The binder covers a mostly helical surface of a TfoX-like protein from Sphingobacteriaceae, where aromatic and aliphatic side chains lie beside several acidic ones. It starts out meeting this surface with its third strand and third helix. All structures and outcomes here are computed, and no experiment supports them.

Target sequence: MALNEALANRIREALFNKGITNVEEKKMFSGMCFMVDGKMCVCASDDEMLCRVGPMYLEALEIHGIRGMIRNGKPLKDYIYVSPELLNDDKTFNYWIDTSLAFNKFAKATKSKKTKAGS

Starting binder: LSRRVERFIDEIRRSFGDSITVRRGGASSRRLVPLVVTVDGDPLPFIFPADSLLDPARFRERLELFRYVIRYYLANARRRRRRRRRRRRRLR

Structure prediction before any mutation:
């Protein structure tokens, strides 16, 4: 749990430094998840960073130190885990934060009703 | 390797024309290639293993996957633009 808190703080700081303001923190996936605009974006899960990257996940799974979030024997669509070895490099850490934020902007969740936003 | 990255970028540019721009995403390592694809003014960071471009079958696989991802964002960008016009009128 101490490692989870350190990773959570690092993610929180990164989101703040990138100007992300509509963030809620929720306990999900056995960790601390950062909801951006009402959608899961990144999560501190043990010593790994869970990222919702959208269709880019298919490319990401080819990278050493990336694994899928396995559900019922198959990788869950859109999600990857980034290993602590990759997270030790700040450029790589920030790359996966940026990738998650990019997807978040395009595939907004329907957590808030679509018609509630005025159309 | 650098020539293969340039060929990959050229193939992506040919696929989408003026709908996107593609550029290197800064200093690359020999292991990972960072690219930035801009769709409707929104930069999308891409990164992939450099050695995946050396094998012709892997090159084609990557190209197909990039096309799929870019098409996904292009379709969503058009929907977002229409929503932004409605929201601007309603002051979301």

Every substitution is in the binder. Each trial is built on the current lead and compared with it, beginning with the starting design.

## Trial 1

Problem: What does P45L do in strand 3?

Solution: It gives a predicted loss and is dropped. P45 rests against target Y95, D98 and T99, but the leucine variant cannot be placed reliably. Proline's compact ring may suit this spot better than a longer side chain.

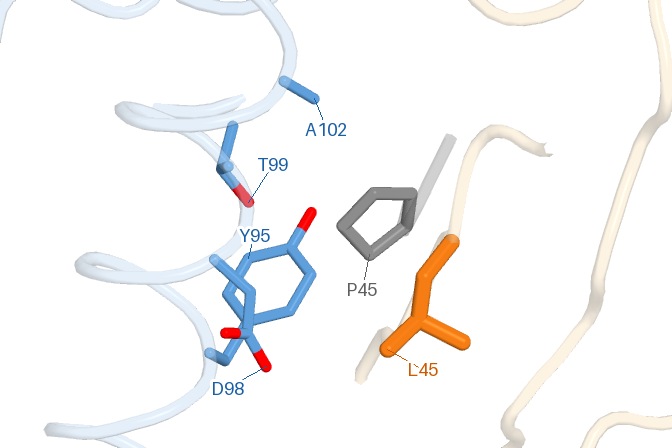
P45L beside target Y95, D98, T99 and A102, with the old side chain gray, the new one orange and target residues blue. Only one of the repeated predictions is pictured each time, with dashes for its possible hydrogen bonds; a bond that most other predictions lack is treated as absent in the text.

## Trial 2

Problem: How does Y73W fare in helix 3?

Solution: The variant is less likely to bind, by the model, and is discarded. Y73 meets target F103 and F106, while tryptophan leaves the binding arrangement uncertain. Its double ring may be too bulky here.

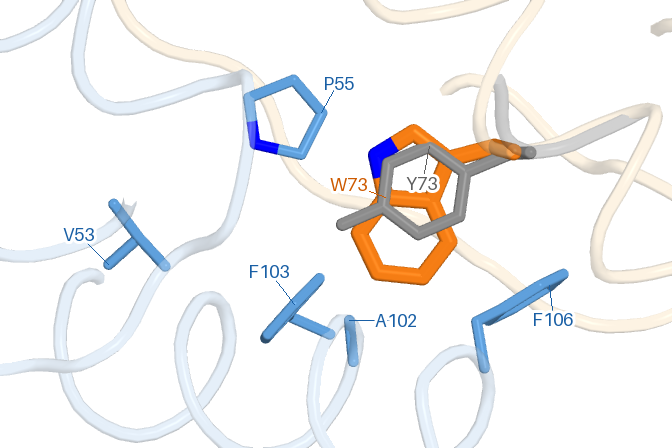
Y73W overlaid on the earlier pose, near target P55, F103 and F106.

## Trial 3

Problem: What follows from V69Y in helix 3?

Solution: A predicted loss follows, so valine stays. V69 touches target P55, and with tyrosine no dependable complex emerges. A long aromatic side chain probably crowds this contact.

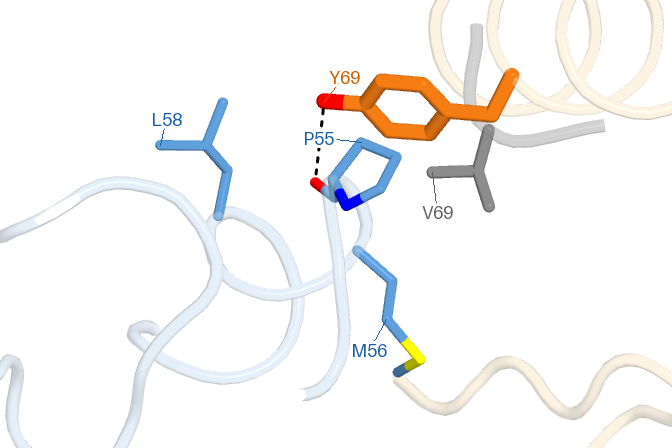
V69Y with target P55, M56 and L58.

## Trial 4

Problem: Does reversing a charge in helix 3 with R86E matter?

Solution: The prediction is essentially unchanged, and arginine stays. Neither side chain holds a lasting contact with the target, which probably explains the indifference.

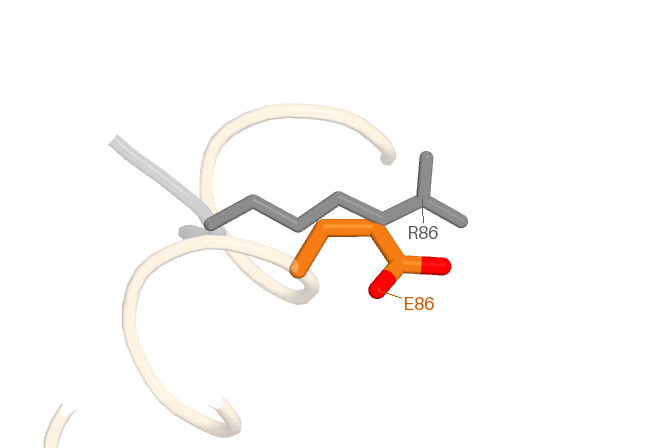
R86E, with the old binder overlaid on the new pose and no target residue near enough to draw.

## Trial 5

Problem: What is the effect of Y72W in helix 3?

Solution: It brings a predicted gain and becomes the current lead. Tryptophan keeps tyrosine's contacts with target P55 and F103 and adds F106. The broader ring may cover this nonpolar patch better, though the cause is uncertain because other contacts disappear, including binder R58's salt bridge to target E62.

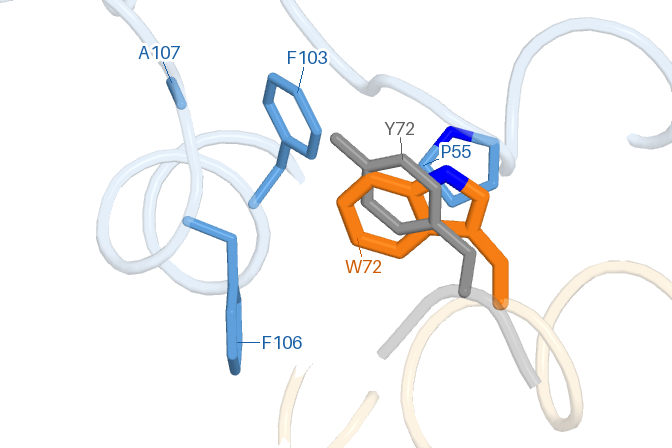
Y72W with target P55, F103, F106 and A107.

## Trial 6

Problem: What happens with P34V in strand 2?

Solution: The design is far more likely to bind, by the model, and V34 is kept. Proline had no consistent target contact, whereas valine leans on target Y95. Backbone hydrogen bonding to Y95 shifts from binder P45 and I47 to G26, and binder S28 reaches target D89. Valine favors strands and restores a backbone NH, so it may steady the sheet as well as add nonpolar contact.

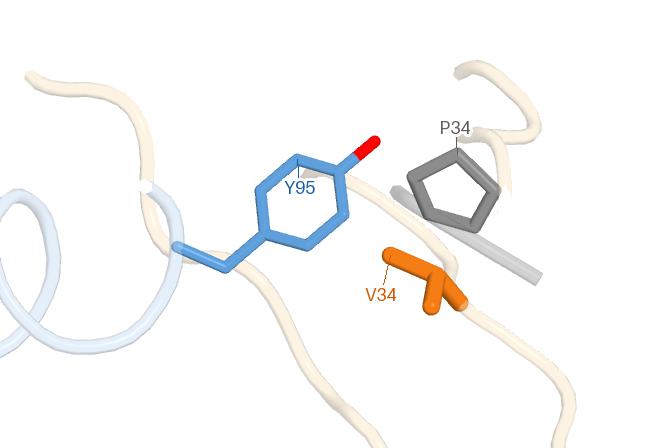
P34V beside target Y95.

## Trial 7

Problem: How do S29N in a loop and D42L and P49Q in strand 3 perform together?

Solution: They yield a predicted gain, and all are carried forward. N29 forms a backbone hydrogen bond to target D89 that serine lacked. L42 trades aspartate's salt bridge with target K105 for nonpolar contact with K105 and F106. Where proline touched target E62, Q49 lies against I63 and hydrogen-bonds to the H64 backbone. Any of these could contribute.

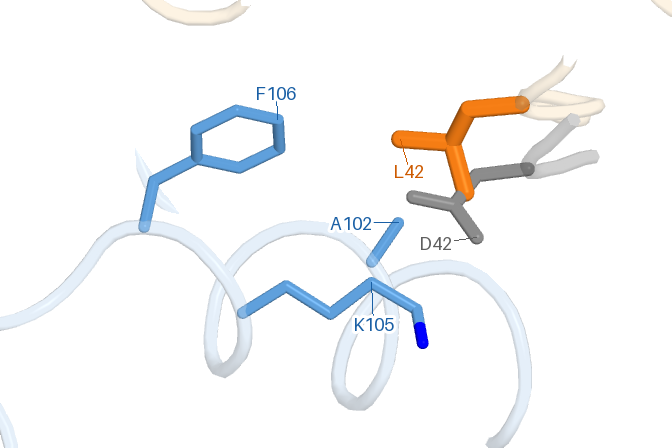
D42L with target A102, K105 and F106.

## Trial 8

Problem: What comes of L32W in strand 2 with R62F and L65D in helix 3?

Solution: The predicted loss is large, and the set is rejected. L32 grazed target I63, L86 and T92, R62 formed a salt bridge with target E59, and L65 lay against target L58 and E59. The variant has no trustworthy placement. Crowding by tryptophan, the removed salt bridge and an aspartate beside acidic E59 are all possible causes.

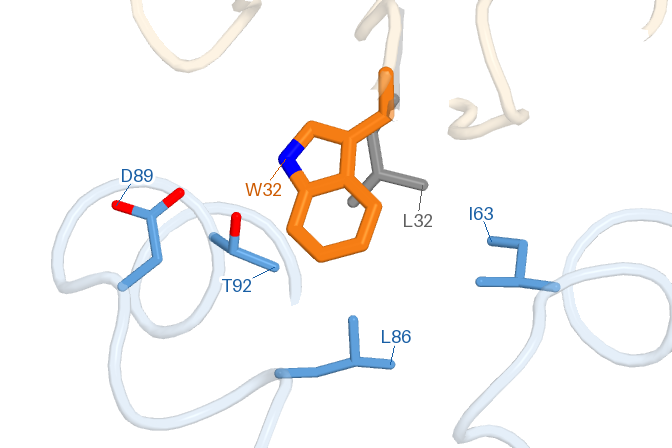
L32W overlaid on the earlier pose, near target I63, L86, D89 and T92.

## Trial 9

Problem: How does the loop substitution G26P turn out?

Solution: It makes binding less likely, by the model, so glycine remains. Proline keeps the backbone hydrogen bond to target Y95 and also presses against that residue. However, binder Y68 loses target P55 and binder V69 loses target M56, while new contacts appear elsewhere. These mixed changes give no clear explanation.

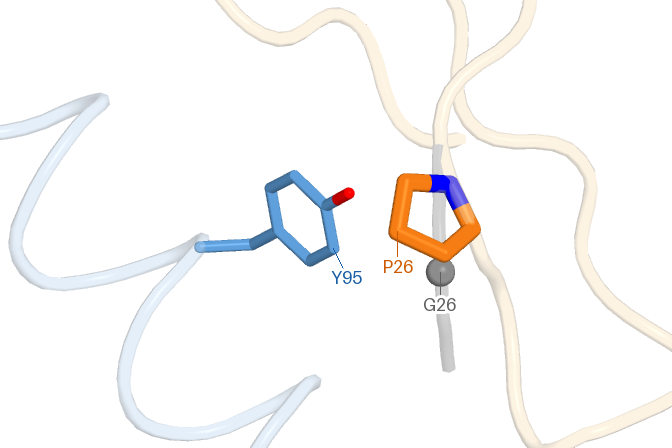
G26P beside target Y95.

## Trial 10

Problem: What does N76M change in helix 3?

Solution: The prediction holds level, and the substitution is not adopted here. Asparagine and methionine both touch target F106, so the more hydrophobic side chain finds no new partner.

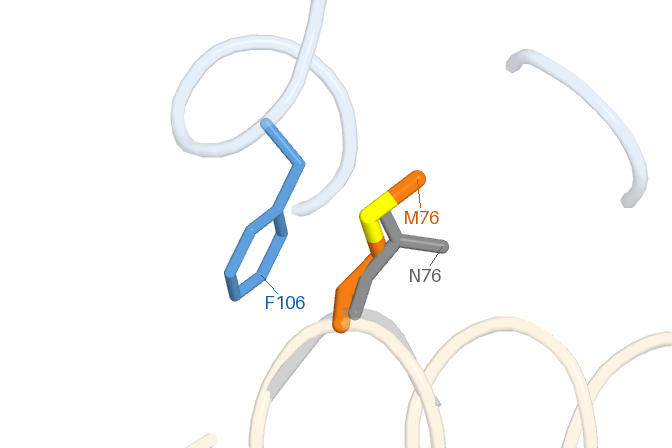
N76M beside target F106.

## Trial 11

Problem: What results from R31I in a loop, Q49R in strand 3 and L65V in helix 3?

Solution: The result is a predicted loss, and none is kept. I31 gives up arginine's faint contact with target H64 and L86. R49 touches target E62 and I63 but lacks glutamine's hydrogen bond to the H64 backbone. The shorter V65 retains target E59 and loses L58. Their separate effects are unresolved.

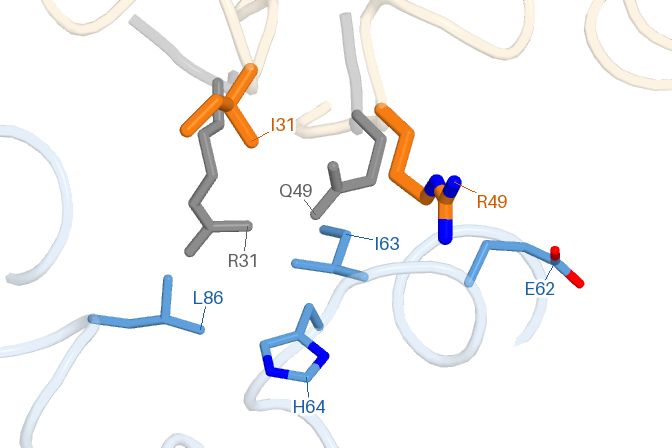
Q49R and R31I with target E62, I63, H64 and L86.

## Trial 12

Problem: Does V34I in strand 2 make a difference?

Solution: There is no appreciable predicted change, and valine stays. Both residues contact target Y95, suggesting that either branched, strand-favoring side chain serves.

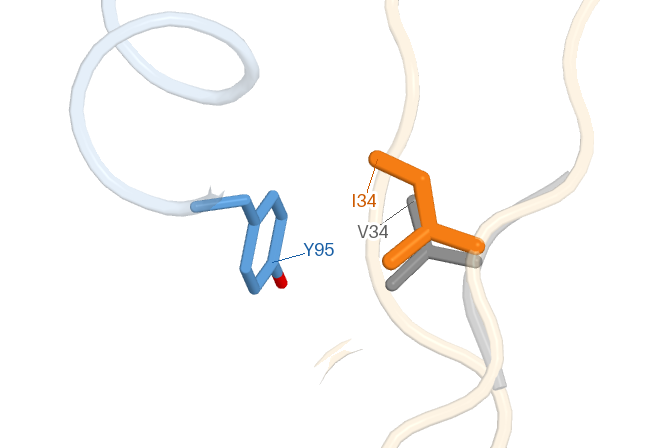
V34I beside target Y95.

## Trial 13

Problem: How do A27T in a loop, Q49R in strand 3 and L65S in helix 3 fare?

Solution: The variant is about as likely to bind, by the model, and the current lead stands. T27 brushes target D89 and T92 instead of K91. R49 only skims target E62, losing I63 and the H64 hydrogen bond. S65 replaces leucine's contacts with a hydrogen bond to target E59. Since Q49R appears here too, losing glutamine's bond need not explain trial 11.

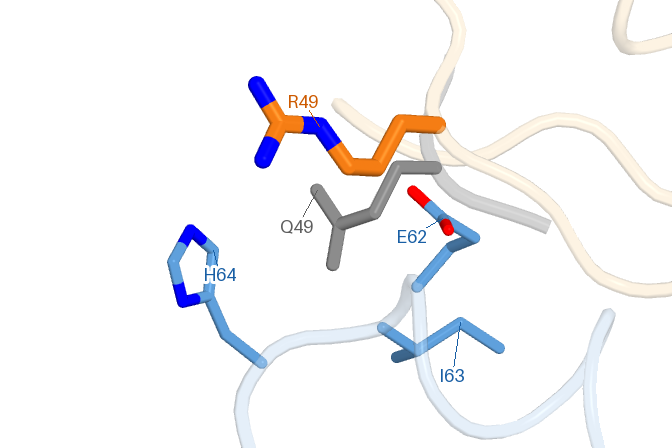
Q49R with target E62, I63 and H64.

## Trial 14

Problem: What do A27V in a loop, V36I in strand 2 and N76M in helix 3 do together?

Solution: They produce a predicted gain and all enter the current lead. V27 lightly touches target D89 and T92 as well as K91. I36 reaches target Y95, which valine did not consistently do, and M76 keeps the contact with target F106. N76M alone was neutral, so the benefit plausibly involves the other substitutions, perhaps through more nonpolar cover around Y95.

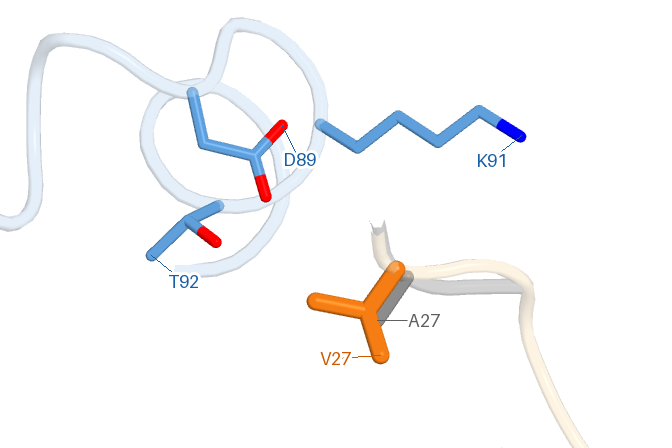
A27V with target D89, K91 and T92.

## Trial 15

Problem: What is the outcome of F46W and Q49Y in strand 3 with Y68W in helix 3?

Solution: Binding becomes less likely, by the model, and the set is dropped. W46 adds target E59 to its M56 contact, while Y49 and W68 keep their predecessors' partners. Binder L65 loses target L58 and binder V69 loses target M56. The larger rings may displace helix 3, but no single substitution can be blamed.

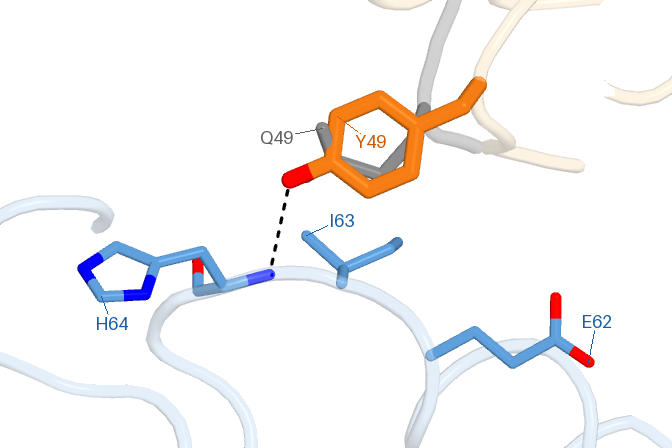
Q49Y with target E62, I63 and H64.

## Trial 16

Problem: What happens when G26P in a loop joins V69I and A77V in helix 3?

Solution: Neither a gain nor a loss is predicted, so the current lead stays. P26 keeps its backbone bond to target Y95 and adds K91. I69 contacts target P55 and M56 as valine did, and V77 meets target F106 more fully than alanine. The earlier cost of G26P may be offset or may depend on its surroundings.

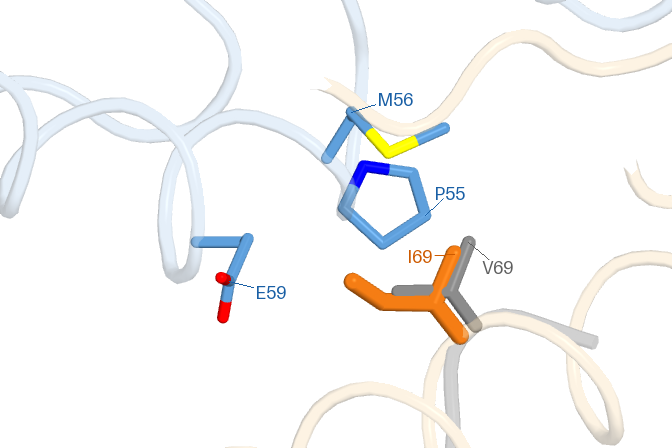
V69I with target P55, M56 and E59.

## Trial 17

Problem: How does helix 3 respond to W72E, A77Q and R80D?

Solution: The predicted outcome is much the same, and none is retained. E72 keeps target P55 but loses F103 and F106. Q77 touches F106 more than alanine did, and D80 meets it as arginine did. Tryptophan therefore seems dispensable in this combination, and the contacts do not clearly show why.

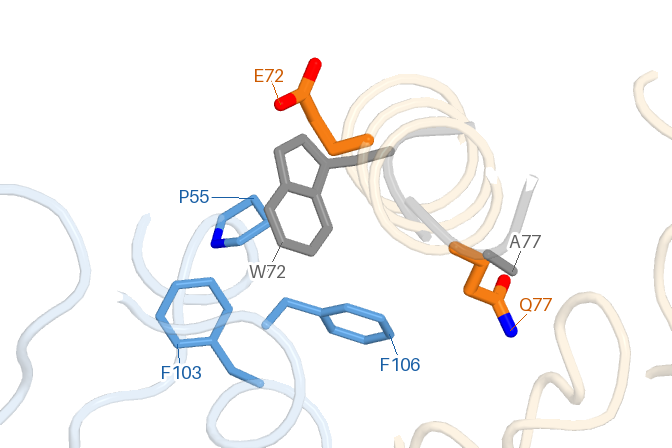
W72E and A77Q with target P55, F103 and F106.

## Trial 18

Problem: What follows from F46D and I47Q in strand 3 with A77Q in helix 3?

Solution: A large predicted loss follows, and the variant is discarded. F46 covered target M56, I47 sat against target I63, Y95 and W96, and A77 grazed target F106. No reliable complex is now found. A77Q was tolerated in trial 17, so the likelier cause is putting polar groups at 46 and 47, against largely hydrophobic partners.

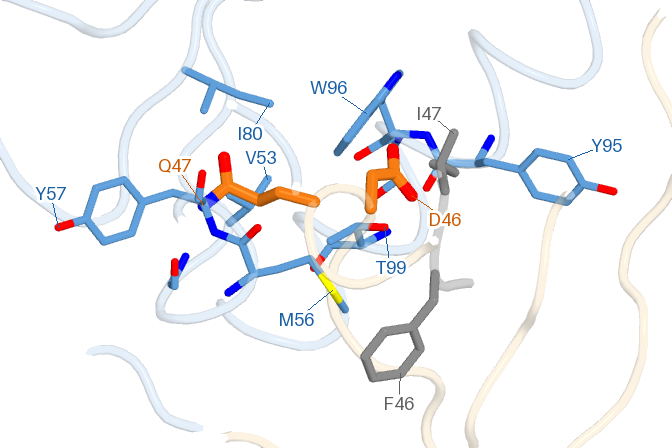
I47Q and F46D overlaid on the earlier pose, near target M56, Y95, W96 and T99.

## Trial 19

Problem: What do L42M in strand 3 and L65S and Y68F in helix 3 achieve?

Solution: They leave the prediction about level and are not kept. M42 adds target F106 to leucine's A102 and K105 contacts. S65 again gives up target L58 and hydrogen-bonds to E59, while F68 touches target P55 more lightly than tyrosine. These changes may be small or may cancel.

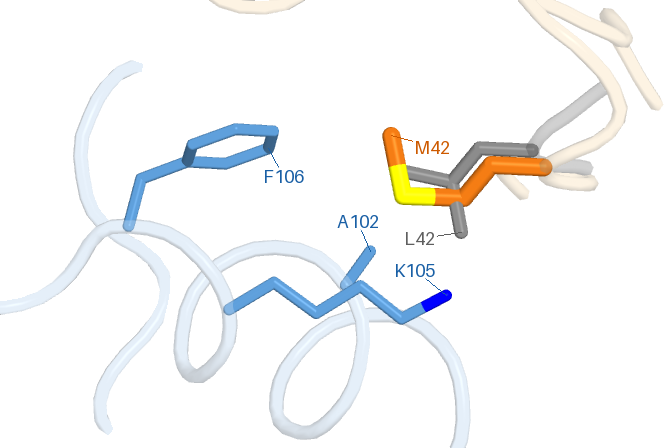
L42M with target A102, K105 and F106.

## What the predictions favor

The best design comes from trial 14 and carries A27V, S29N, P34V, V36I, D42L, P49Q, Y72W and N76M. By the model, it is far more likely to bind than the start, and its interface is confidently placed.

Final binder: LSRRVERFIDEIRRSFGDSITVRRGGVSNRRLVVLIVTVDGLPLPFIFQADSLLDPARFRERLELFRYVIRWYLAMARRRRRRRRRRRRRLR

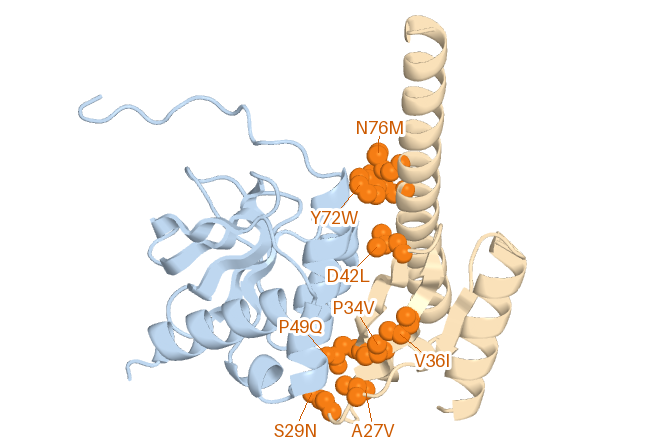
The final complex, with the target pale blue, the binder pale orange and side chains that differ from the start as orange spheres.

The predictions favor nonpolar cover around target Y95: valine or isoleucine at binder position 34, alongside I36, P45 and I47. Binder F46 extends this cover to target M56. Over target P55, F103 and F106, they favor valine or isoleucine at binder position 69 and tyrosine at 73. Tryptophan improves on tyrosine at 72, though it is replaceable in combination.

Polar contacts complete the modelled interface. Binder R58 and R62 pair with target E62 and E59, the backbones of binder G26 and S28 bond to target Y95 and D89, and binder Q49 bonds to the target's H64 backbone. Binder position 65 accepts leucine or, in the combinations tried, serine.

The predictions disfavor extra bulk at binder positions 45, 69 and 73. Evidence from combined substitutions also argues against polar residues at 46 and 47, and against pairing the removal of R62 with an aspartate at 65 and a tryptophan at 32.